Designing a nanobody against a DUF2007 domain-containing protein

The surface this nanobody covers is a patch of helices and loops on a DUF2007 domain-containing protein from Alphaproteobacteria. None of these binders has been made or assayed, so all structures and outcomes are predictions.

Target sequence: MIAIIKTNNPVTMSFARSVLQDSDIGFFMADVNASILEGSVGAILIRLMIIDEDEADARKALIAAGLEKELEPPSK

Starting nanobody: QVQLQESGGGLVQAGGSLRLSCAASGSTSGLGRMGWYRQAPGKQRELVAHSRLTMPPRYADSVKGRFTISRDNAKNTVYLQMNSLKPEDTAVYYCNARVRLGEGIFEEYWGQGTQVTVSS

Computed backbone of the complex, before any changes:
């Protein structure tokens, strides 16, 4: 499992999920609590998780949908 | 349960053409993406093409302009037209399908494979 997008923007997350669904790419969402990472009050980021095998297809679909700037760095 | 049945493989001369078919049967409600992968001896399985319901088809760079994927949704069948075949296209070709079970949830199915052999 890898995180393809991490965001606290619900519009971005909703759009990314619809792009993945239309491409028949499986996903689920996991939280990242910023206060755990830094010990401060912070935003909760949501991770959009996919299987590793789908990374290339997911990146292509999300780039084509205009979400390139939202993508996490490639896992390889 | 979905069953995938490939057909159309065989032996062909370089420069020739073949058309692969894959028919899905069984519980095909929610059938989404269908496509083709291939595996040559000693190599990793690689994507050839995906046919998607609402998106344009996707092709591997190595087959663009030579292979065309098409789909008959009434028959739950995907086709791969392979033109200008090269010896490098020799592989077992596998049909693949994803069935939508819910948001972000799919079940994946594979065919048994069909041999394509391109002689020089």

Numbering runs sequentially along each chain and follows no antibody scheme. The patch includes the target's Gln21 to Phe27, where a helix runs into a loop, and a helical face bearing Glu53, Asp54, Asp57 and Lys60. The nanobody meets it with its variable loops, CDR1, CDR2 and CDR3. Each candidate is an edited copy of the parent, the best nanobody so far, and is judged against it.

The first candidate carries R58A and G104P. In the parent, Arg58 of CDR2 forms a salt bridge with target Asp57, and the backbone of Gly104 in CDR3 hydrogen-bonds to target Gln21 and Phe27. Predicted binding is far weaker, and no reliable complex emerges. Either edit could be responsible, since alanine has no charge and proline has no backbone NH to donate.

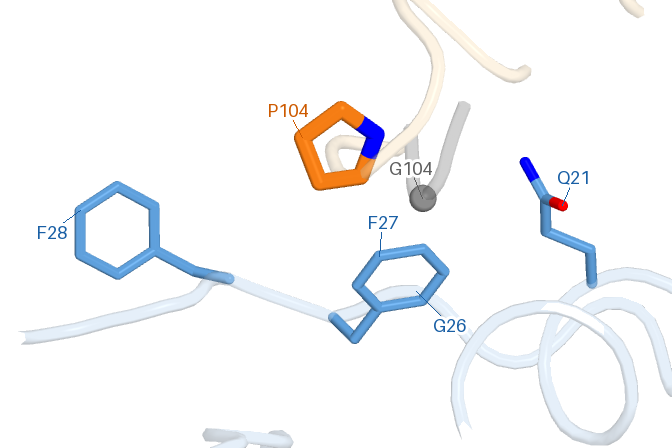
G104P near target Gln21, Gly26, Phe27 and Phe28, with the old residue gray, the new orange and the target blue. Here and below, any dashes link polar atoms that lie close in one sampled model; the text goes by what most predictions agree on, which may be fewer bonds.

Next come R33H and F106Y. Arg33 in CDR1 contacts target Asp24 and pairs with Asp57, while Phe106 in CDR3 rests on target Asp24, Ile25 and Gly26. The predicted effect is strongly negative, leaving the binder's position uncertain. Histidine, shorter and mostly neutral, probably cannot keep the salt bridge.

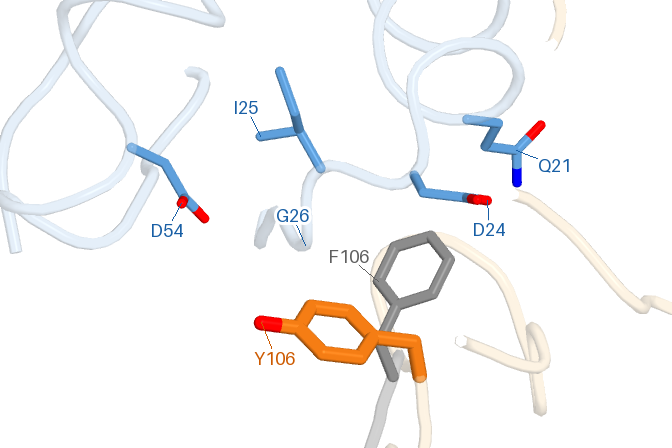
F106Y beside target Gln21, Asp24, Ile25 and Gly26.

E103D and G104L alter neighbors in CDR3. Glu103 pairs with target Arg17 and lies against Phe27, whose backbone bonds to that of the binder's Gly104. The change is computed to be highly unfavorable, with no dependable placement. Aspartate may fall short of the arginine, and leucine may crowd the backbone pairing.

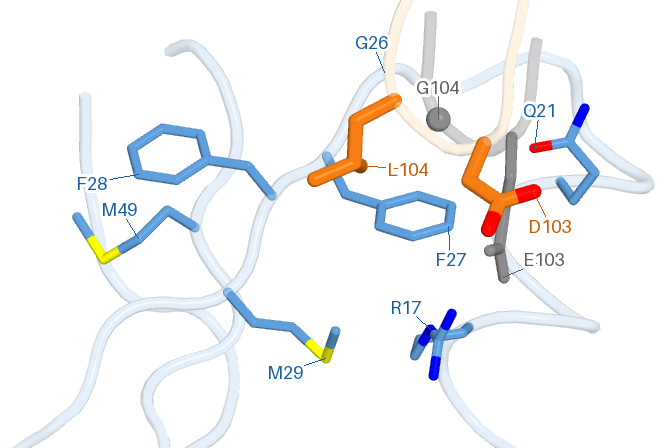
E103D and G104L overlaid on the parent's pose, near target Arg17, Gln21 and Phe27.

G32D and M55I replace Gly32 in CDR1, which grazes target Asp24, and Met55 in CDR2, which grazes target Ser23. Predicted binding is much weaker, and the complex is poorly defined. Such slight contacts explain little, though the new carboxylate may repel target Asp24.

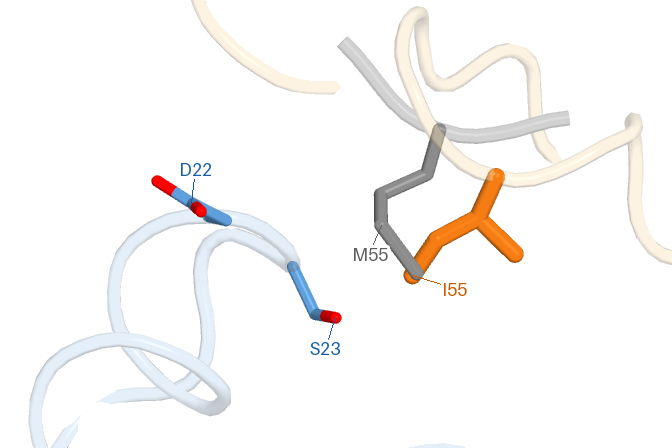
M55I on the parent's pose, beside target Asp22 and Ser23.

R58D and R98E reverse two charges. Binder Arg58 pairs with target Asp57, while Arg98 in CDR3 pairs with target Asp54 and hydrogen-bonds to the Asp24 backbone. The predicted effect is large and negative. No clear arrangement results, plausibly because acids now face acids.

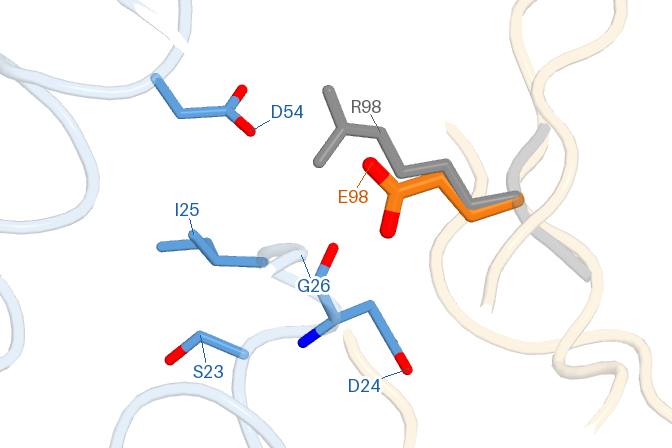
R98E on the parent's pose, near target Asp24 and Asp54.

Another candidate combines R98S, at the partner of target Asp54, with G104D, at the glycine bonded to target Gln21 and Phe27. It is computed to be very unfavorable and cannot be placed with confidence. Serine cannot form the salt bridge, and aspartate may fit poorly where the backbones meet.

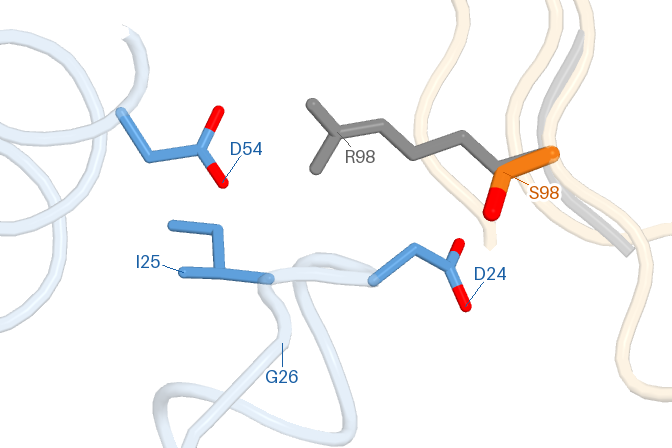
R98S on the parent's pose, with target Asp24, Ile25, Gly26 and Asp54.

G32R and R52G involve Gly32, at the edge of target Asp24, and Arg52 in CDR2, which only brushes target Ser23. Predicted binding is stronger, and this candidate becomes the parent. The new Arg32 lies against target Asp24 in a salt bridge, while Gly52 makes little contact. Binder Arg100 gains packing on target Gln21, and binder Arg33 loses its backbone hydrogen bond to target Asp24. Fuller coverage of that aspartate may help, as may the room freed at position 52.

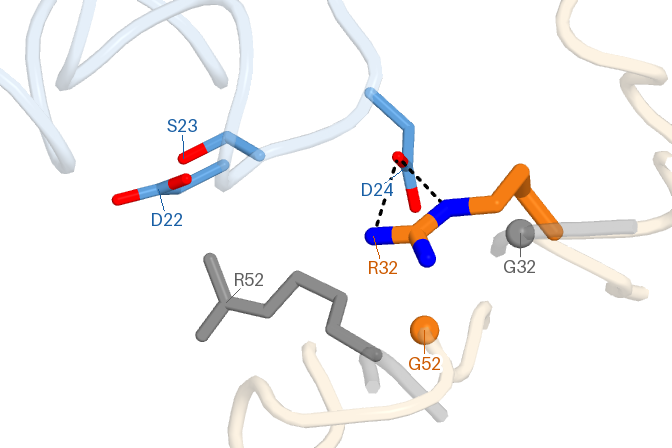
G32R and R52G with target Asp22, Ser23 and Asp24.

R98P and G102T both fall in CDR3, where Arg98 holds target Asp54 and the Asp24 backbone, and Gly102 skims target Gln21. The predicted effect is sharply negative, with no trustworthy structure. Proline cannot reproduce the arginine's bonds and may also distort the loop.

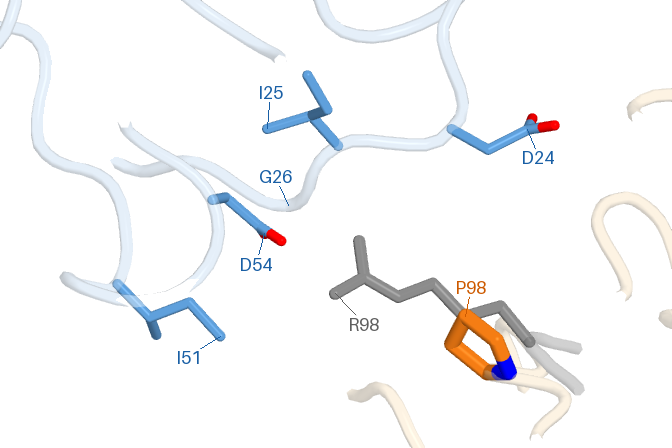
R98P on the parent's pose, near target Asp24, Ile51 and Asp54.

G52S and E108D change Gly52, marginally in contact with target Asp24, and Glu108 of CDR3, marginally in contact with target Ile51. The pair is computed to be favorable and is carried forward. Ser52 still only grazes the target, and Asp108 has no lasting contact. Elsewhere, binder Tyr37, Leu47 and Met55 settle against target Glu53, Asp57 and Asp22, respectively, while binder Arg58 loses its packing on target Asp57. The edited residues' own contacts do not explain the gain, which may reflect a subtle reseating.

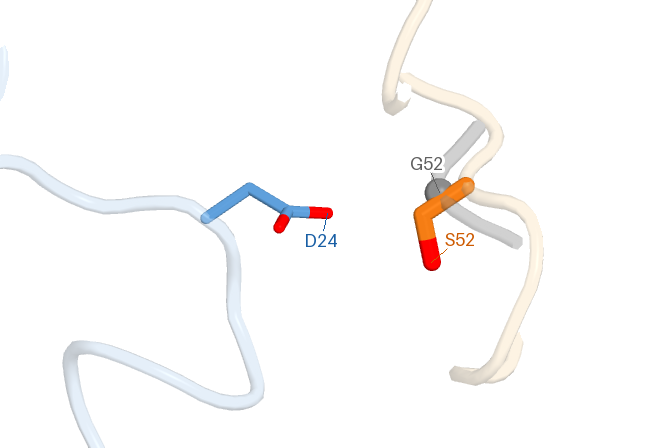
G52S beside target Asp24.

R33Y and R100L replace Arg33, which lies on target Asp24 and pairs with Asp57, and Arg100 of CDR3, which leans on target Gln21. Binding is predicted to be far weaker, with no well-defined complex. Removing two positive charges over an acidic surface is a likely cause.

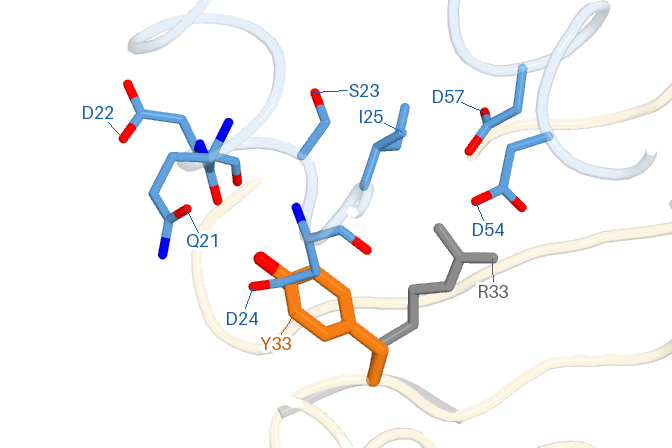
R33Y on the parent's pose, near target Asp24, Asp54 and Asp57.

R58Y and R98N follow. In this parent, Arg58 bonds to target Ser23 and Asp57, and Arg98 to target Asp24 and Asp54. The predicted effect is strongly negative, and the binding geometry is unresolved. Both replacements can hydrogen-bond, but that apparently does not substitute for arginine's charge and reach.

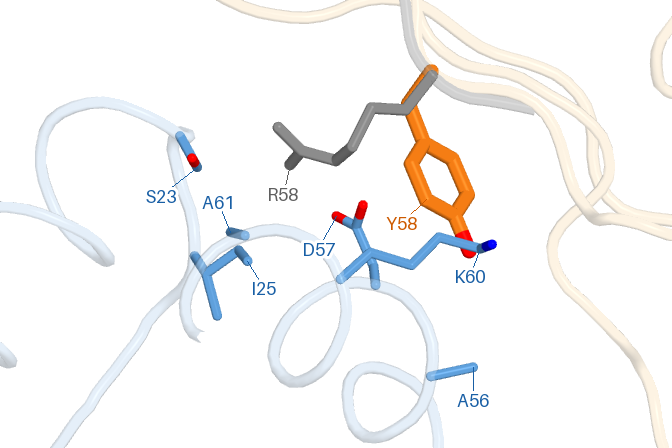
R58Y on the parent's pose, near target Ser23, Asp57 and Lys60.

R32M and F106M put methionine in place of Arg32, paired with target Asp24, and Phe106, spread over target Gln21, Asp24, Ile25 and Gly26. Predicted binding is essentially unchanged, so the parent stays. Each methionine packs against target Asp24 alone. This suggests that neither the salt bridge at 32 nor the ring at 106 is essential while that aspartate stays covered.

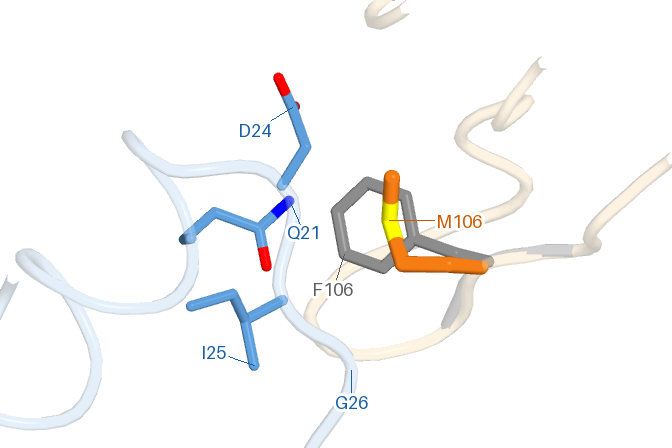
F106M with target Gln21, Asp24, Ile25 and Gly26.

H50K and R100Q edit His50 in CDR2, hydrogen-bonded to target Asp57, and Arg100, resting on target Gln21. The result is computed to be highly unfavorable, even though Lys50 forms a salt bridge with that aspartate and Gln100 a hydrogen bond with that glutamine. Binder Tyr37 and Arg45 lose their contacts with target Glu53, binder Arg33 stops packing on target Asp24, and binder Arg58 comes near the like-charged target Lys60. These costs probably outweigh the new bonds, so judge an edit across the whole interface.

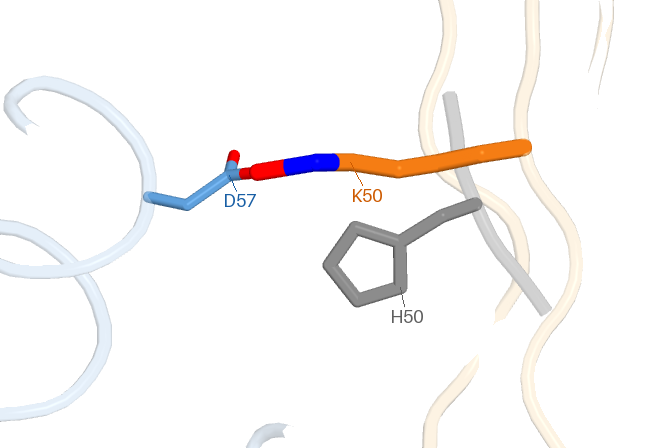
H50K beside target Asp57.

R58Y returns with R98K, at the arginines paired with target Asp57 and Asp54. Predicted binding is much weaker, and the nanobody shifts. Tyr58 hardly reaches target Ala56 and Asp57, and Lys98 holds no steady contact. Binder Arg33 picks up target Asp54 and new hydrogen bonds appear, but framework Arg45 and Leu47 lose their contacts with target Glu53 and Asp57. Charge alone may not suffice at 98, although the edit at 58 could also explain the loss.

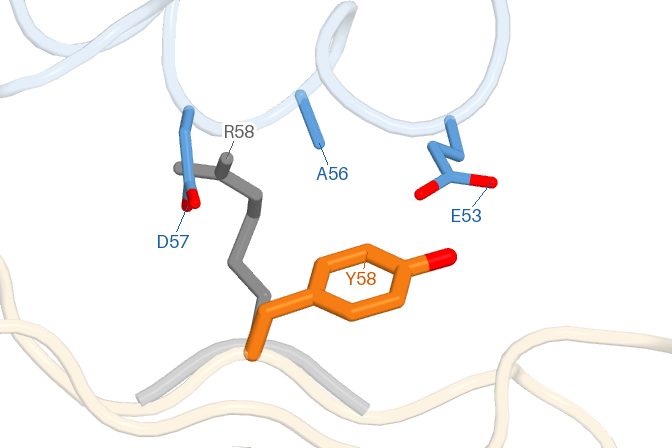
R58Y with the parent laid onto the new pose, near target Glu53, Ala56 and Asp57.

Y59H and F106Y change Tyr59 in CDR2, which just reaches target Lys60, and Phe106, lying over target Gln21 and Asp24 to Gly26. The predicted effect is positive, and both edits pass into the parent. Tyr106 keeps the loop packing and adds hydrogen bonds to target Gln21 and Asp24, while the His59 backbone bonds to target Lys60. Binder Arg100 gains a bond to the target's Gln21 backbone and a salt bridge with its Asp24. The hydroxyl plausibly suits this polar rim, though either edit may contribute. The earlier loss with R33H and F106Y now seems more likely due to the histidine.

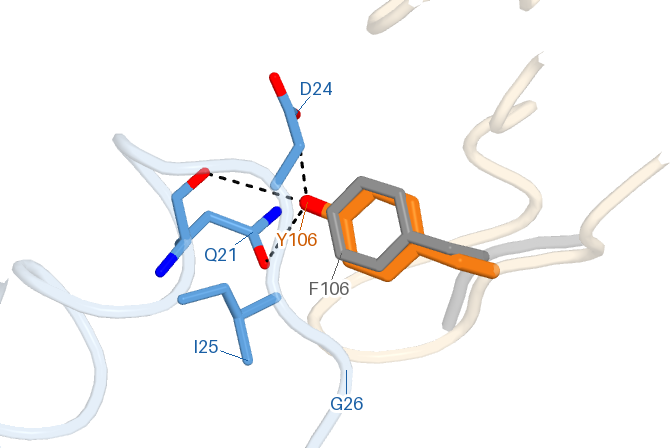
F106Y among target Gln21, Asp24, Ile25 and Gly26.

T54R and G104L replace Thr54 in CDR2, hydrogen-bonded to the backbone of target Asp22, and Gly104, bonded to target Gln21 and Phe27. The pair is computed to be very unfavorable, and no convincing complex forms. Both sites approach the target's backbone and may lack room for bulk.

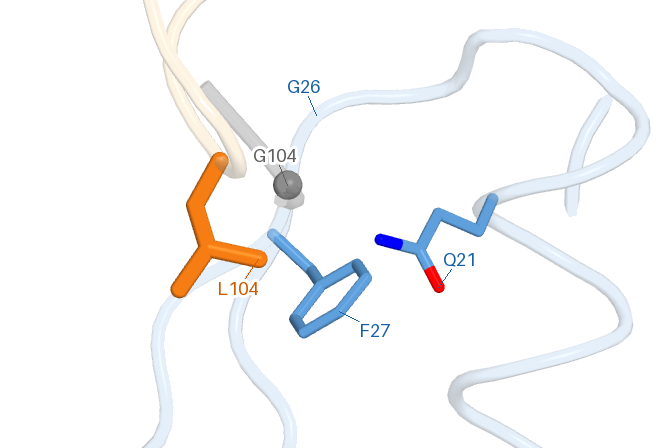
G104L near target Gln21, Gly26 and Phe27.

The best design overall differs from the start by G32R, R52S (by way of glycine), Y59H, F106Y and E108D. Its predicted binding is far stronger than the starting nanobody's, and its interface is modelled with confidence.

Final sequence: QVQLQESGGGLVQAGGSLRLSCAASGSTSGLRRMGWYRQAPGKQRELVAHSSLTMPPRHADSVKGRFTISRDNAKNTVYLQMNSLKPEDTAVYYCNARVRLGEGIYEDYWGQGTQVTVSS

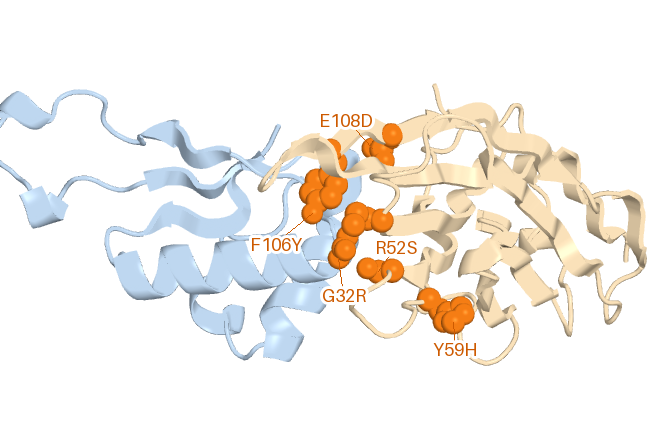
The whole final complex, with the target pale blue, the binder pale orange and side chains that differ from the start as orange spheres.

The predictions favor a binder that meets this acidic patch with long, positive side chains. Binder Arg33 and Arg58 pair with target Asp57, binder Arg98 with target Asp54, and binder Arg32 and Arg100 with target Asp24, although position 32 also tolerates methionine. Along the target's loop, they favor glycine at binder position 104 for backbone pairing, glutamate at 103 to reach target Arg17, and tyrosine at 106 to combine packing with hydrogen bonds. Compact polar residues at binder positions 50, 52 and 54, with framework Tyr37, Arg45 and Leu47, support the fit.

The predictions argue against replacing the arginines at 33, 58, 98 and 100, putting an acid beside target Asp24, or giving binder position 104 a side chain. Because every candidate carries a pair of edits, each of these single-position preferences remains an inference.